The target was a DUF5615 family PIN-like protein from Pseudomonadota.

Target sequence: MRLMCDEMLGGLARWLRAAGHDTALAQAGEPDHALIERCRSEERVLVSRDGDLVREARDSVTALLLGGGDMDQHAATLTQALGLDWTYAPFTRCMIDNTPLHPAEPEAVACIPPRARSLPGPFLMCPTCSRVFWPGSHVRRMQQRLQRWASLATEPARAPPPSPC

Starting binder sequence: QQEVEFDEEAFAILVEEAREIGIPDSLIDEKFARRVMRIGAKMPEFRGMKPSEYVDDVFWELISSGELPAALQ

A model of the two together, with the target as the first chain:
């Protein structure tokens, strides 16, 4: 799924990217009309806490208003409103900048801590920020949380799952 | 300015992650843990989160960017 998060939702954008979704983050000071046009032209669902922005955007794009709450509540809202798959393609995108991850070059792997190199892999890197993603305990904790969010999608819904378009 | 309370769960997470990558336990003390918690508390993307929910991500960012002090490697 392709998404746009408003500038206040950087934490949610990191999780959406961790789940493998192409997620842009709005620039500070971006005018509402320009942001909405980017969402339209890039075919992105707008996610925002700004009610006025969402109301204006709904004439042109799919837009979701997030209320207050913690990250678990935001994840549940996205699942219920958009059918978002939190286990779509985990750890295939850089959480920092949205760039698709590639296999880490041997030179990059040589620069990570020695014991991290002995993990079973895979070792991935972001070609934009050069960070290496090794399959350590932080990746395992994040995967568990993504799986918990995905399992909450099985709550009894009255309506059948929505058809693709 | 938010003062970060020491979070024992977050400290345990950092110890586990540091051990996994070979950092000696003597380098992972309360002062280091408070520094990681404080860094994360200032990051907008972790707003409203407890330290136990973000310290592993902050620690990974610091290690993978090369920003940790050499004494912690």

All structures and outcomes described here were predicted by computation, and none was measured in an experiment.

The first round applied I13→L/G22→R to the starting binder, which served as the initial template, and predicted binding was weaker. In the template, I13 on helix 1 lay against the target's R141, while G22, in a loop, only grazed the target's R115. The variant could not be placed reliably on the target. Leucine may have fitted less well, or the new arginine may have been repelled by R115, but the two effects could not be separated.

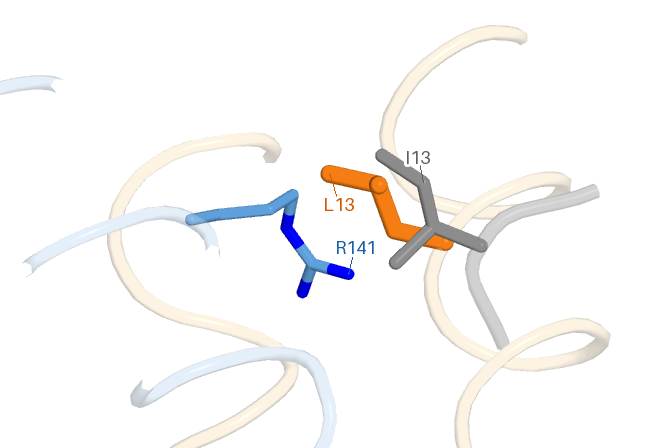
I13→L near the target's R141, with the old side chain in gray, the new one in orange and the target in blue. Dashes in these pictures mark polar contacts in a single prediction; some don't hold up in repeat predictions, and the text doesn't count them.

Round 2 tried R19→F in helix 1, which was computed to be unfavorable. The arginine had made only glancing contact with the target's R115, and no dependable binding arrangement emerged with phenylalanine. So marginal a contact did not explain the loss.

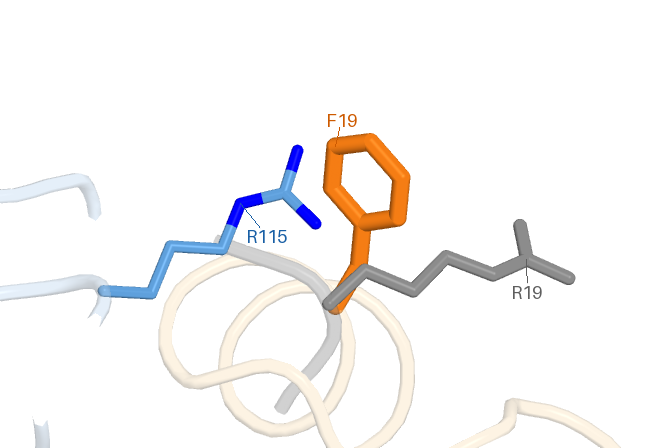
R19→F, shown with the target's R115.

With E17→D in round 3, predicted affinity stayed about level. From helix 1, E17 had formed a salt bridge with the target's R141 and a hydrogen bond to the backbone of its H138. Aspartate, one carbon shorter but equally charged, kept the bridge and bonded to the target's S137 instead. Among other shifts, the binder's E16 replaced E20 as the partner of the target's R140. The gains and losses apparently balanced, and the template kept E17.

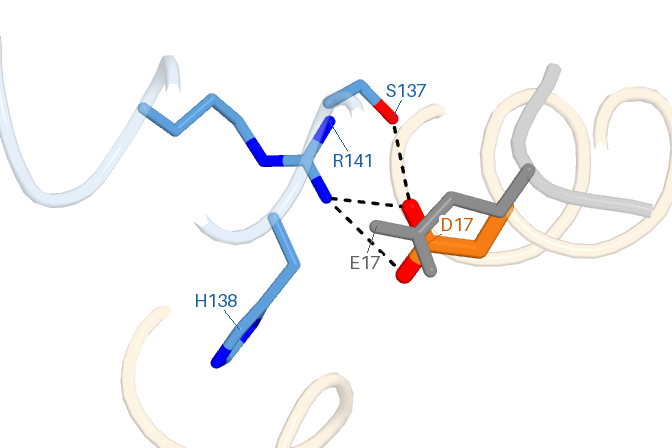
E17→D beside the target's S137, H138 and R141.

Round 4 combined E20→R/F46→Y and came out behind in the prediction. E20, on helix 1, had rested against the target's G136, hydrogen-bonded to both the backbone and side chain of S137, and paired with R140. The binder's loop residue F46 had leaned on the target's R14. The variant's position was uncertain. Reversing a charge beside an arginine was a plausible cause, although the tyrosine could also have contributed.

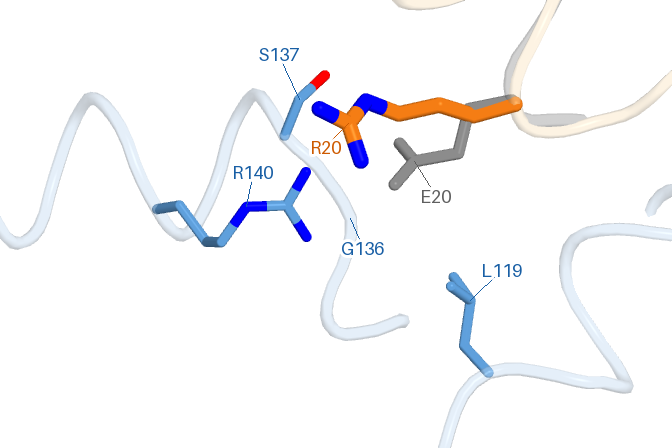
E20→R laid onto the template's pose, with the target's L119, G136, S137 and R140.

Predicted affinity fell with E20→F in round 5, and the model did not settle on a trustworthy complex. A phenyl ring has neither the charge to pair with the target's R140 nor the oxygens to accept hydrogen bonds from its S137, so this site seemed to call for a polar partner.

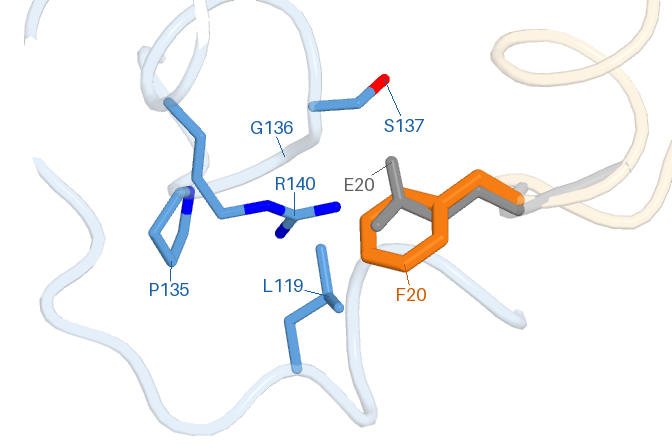
E20→F superimposed on the template's pose, near the target's P135, G136, S137 and R140.

Round 6 introduced E17→N/R19→M, both in helix 1, and the result was expected to be a weaker binder. Its contacts could not be assigned with confidence. Asparagine resembles the tolerated aspartate but lacks its charge, which suggested that the salt bridge to the target's R141 mattered. However, replacing the binder's R19 had already been costly by itself, so either change could have been responsible.

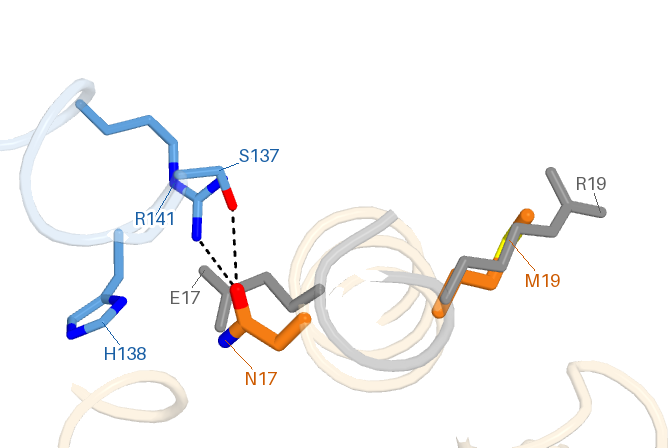
E17→N/R19→M, with the target's S137, H138 and R141.

In round 7, the loop change E45→F was computed to be unfavorable. The glutamate had touched the target's G10 and R14 and formed a salt bridge with the latter. Phenylalanine gave no reliable placement, perhaps because a large nonpolar ring was a poor substitute for an acid beside that arginine. The starting design remained the template.

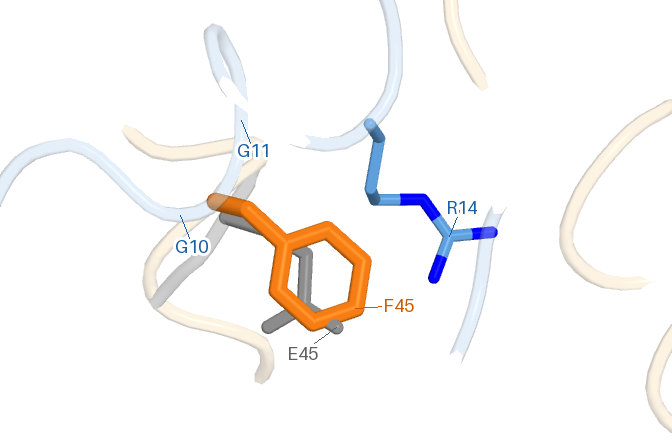
E45→F laid onto the template's pose, beside the target's G10, G11 and R14.

Round 8 made the loop change M49→E, and predicted affinity rose. Methionine had no consistent contact with the target, whereas glutamate formed a salt bridge with its R145. The binder's E53 also paired with R145, its E61 paired with the target's R131, and its D57 met the target's H138, although E45 lost its contacts. The likely benefit was that an idle position now complemented a positive charge. The E49 variant became the template.

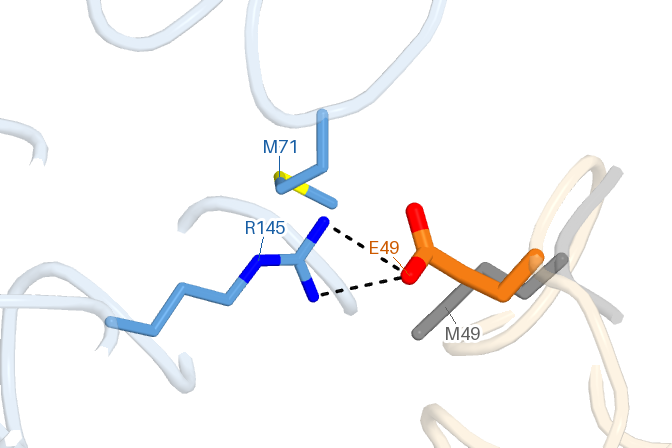
M49→E, shown with the target's M71 and R145.

Round 9 tested W60→F in helix 3, and predicted binding was far weaker. Tryptophan had nestled among the target's M95, I96, R131, F133, W134 and H138 while hydrogen-bonding to the backbone of V132. Phenylalanine retained only the contact with W134. Its smaller ring, which lacks the indole NH, apparently could not hold this patch in that template.

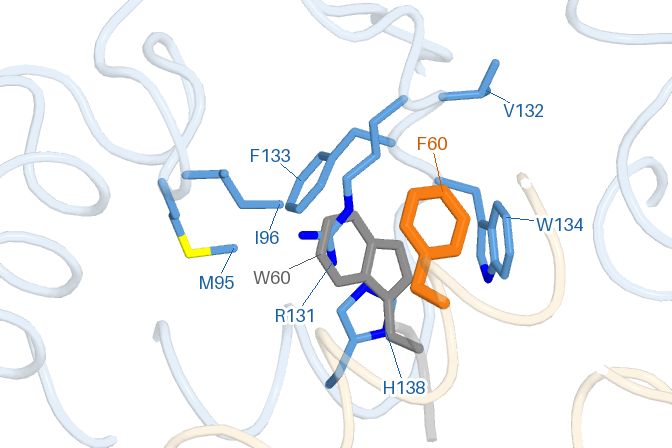
W60→F among the target's M95, I96, R131, V132, F133, W134 and H138.

E49→D, in round 10, came out far behind in the prediction. Where glutamate had reached the target's R145, aspartate left the binder without a well-defined position. Because the charge was unchanged, reach or geometry was the probable problem. The same shortening had been harmless at binder position 17, a reminder that the site determines whether a change is conservative.

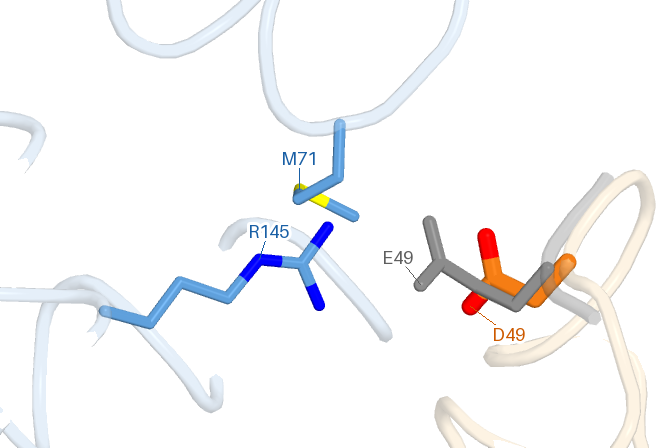
E49→D near the target's M71 and R145.

Round 11 brought S64→Q to helix 3, and predicted affinity rose sharply. In the template, serine had simply rested against the target's R131. Glutamine kept that contact and added a hydrogen bond to the backbone of the target's V132, presumably because its longer side chain carried an amide within reach. Backbone groups move relatively little, which makes them good partners for fixing a binder's position. Elsewhere, the binder's E45 recovered its salt bridge with the target's R14. Q64 joined E49 in the template.

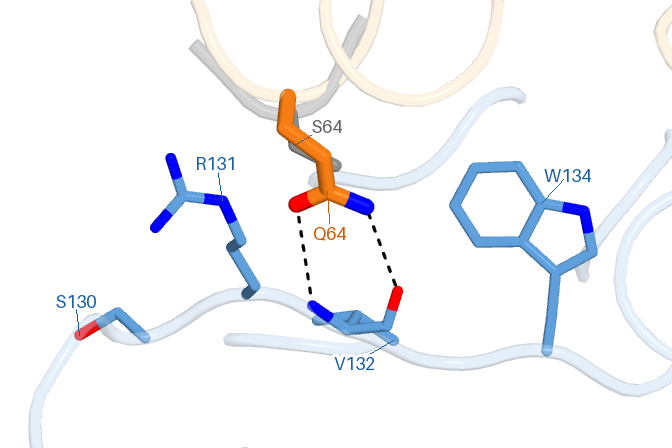
S64→Q beside the target's S130, R131, V132 and W134.

In round 12, E20→R on its own was computed to be strongly unfavorable. Glutamate had still been bonded to the target's S137 and R140, and no credible complex was found with arginine. This time the charge reversal was isolated from any change at binder position 46. Together with the phenylalanine result, it suggested that position 20 needed a hydrogen-bond acceptor compatible with the positive surroundings.

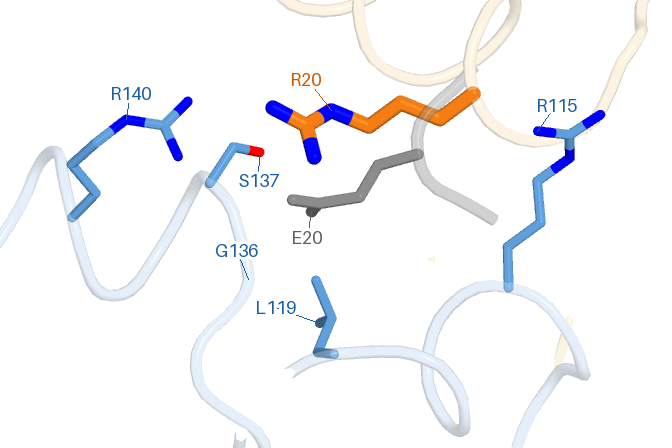
E20→R, with the target's R115, L119, G136, S137 and R140.

Round 13 paired E53→N/D57→W in helix 3 and came out ahead in the prediction. E53 had formed a salt bridge with the target's R145, which asparagine only brushed. D57 had paired with the target's R14, whereas tryptophan lay against R14 and spread across the target's F91, M95, F133, H138, V139 and M142. Covering this largely hydrophobic surface probably outweighed the lost salt bridges, including the one from the binder's E20 to the target's R140. Neither change was tested alone, so the gain belonged to the pair, and both entered the template.

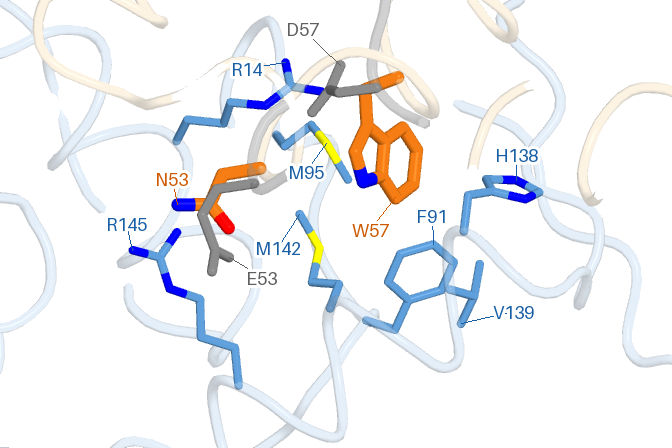
E53→N/D57→W among the target's R14, F91, M95, H138, V139, M142 and R145.

Predicted binding was essentially unchanged by I21→V in round 14. Both side chains reached from helix 1 to the target's P113, so isoleucine's extra carbon seemed to add little. The binder's E17 lost its hydrogen bond to the backbone of the target's H138 without evident cost. The template retained I21.

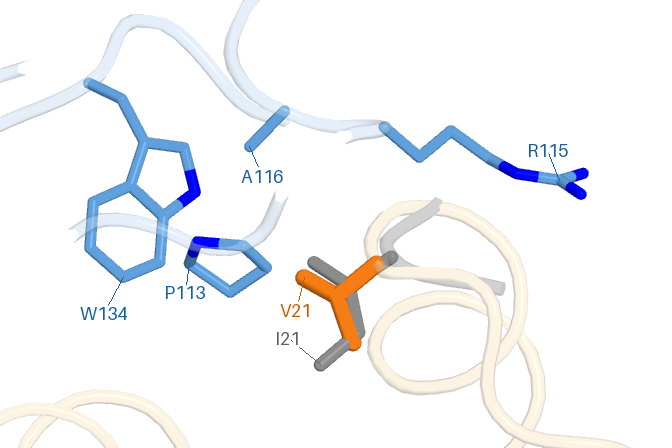
I21→V near the target's P113, R115, A116 and W134.

Round 15 returned to W60→F, which now came out about even with the template in the prediction. Phenylalanine lost the hydrogen bond to the target's V132 backbone but stayed in contact with V132, F133, W134 and H138. The contrast with round 9 may have reflected support acquired since then: the binder's Q64 also bonded to V132, and its W57 covered part of the same hydrophobic surface. The cost of a change thus depended on the rest of the design. W60 stayed in the template.

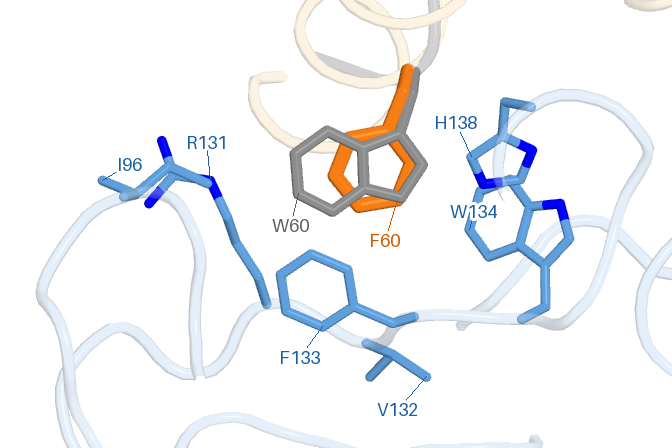
W60→F, shown with the target's I96, R131, V132, F133, W134 and H138.

In round 16, W57→F gave what was expected to be a weaker binder. Phenylalanine still touched the target's R14 and M95 and picked up I96, but it lost F91, F133, H138, V139 and M142. The smaller ring apparently could not span the patch, and W57 was kept.

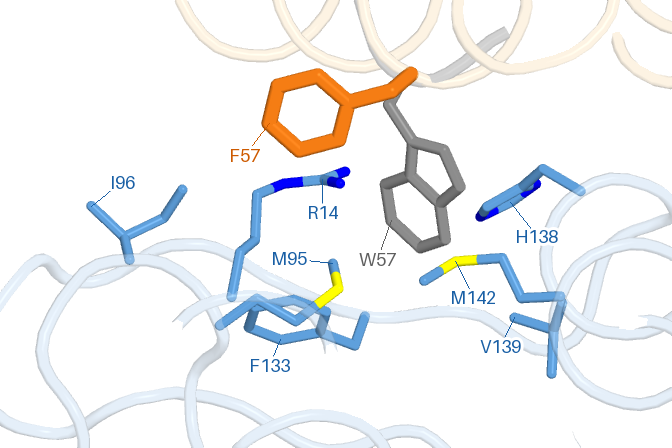
W57→F among the target's R14, M95, I96, F133, H138, V139 and M142.

The best design overall carried M49→E/E53→N/D57→W/S64→Q. Its predicted binding was far stronger than that of the starting design, and its interface was modelled with confidence.

Final binder sequence: QQEVEFDEEAFAILVEEAREIGIPDSLIDEKFARRVMRIGAKMPEFRGEKPSNYVDWVFWELIQSGELPAALQ

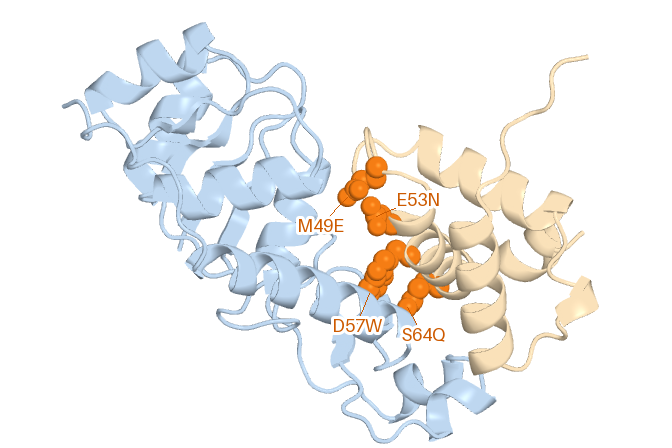
The whole final complex, with the target in pale blue, the binder in pale orange and the side chains that differ from the start as orange spheres.

Taken together, the predictions favored a binder that presented aromatic side chains from helix 3 to the target's surface around M95, F133, W134 and H138. Binder position 57 did better with tryptophan than with phenylalanine. Tryptophan was also the safer choice at 60, where phenylalanine was tolerated only in a template containing N53, W57 and Q64. At 64, the preference was for glutamine, long enough to bond to the target's V132 backbone, while either isoleucine or valine served at 21 against the target's P113.

Around that core, the predictions favored acidic binder residues facing the target's arginines and polar groups: glutamate or aspartate at 17 for R141, glutamate at 20 for S137, glutamate at 45 near R14, and specifically glutamate at 49 for R145. They argued against arginine at 20, phenylalanine at 19, 20 or 45, and a shorter acid at 49. Not every salt bridge needed preserving, however, since the best design gave up the acids at 53 and 57 while gaining broad hydrophobic contact.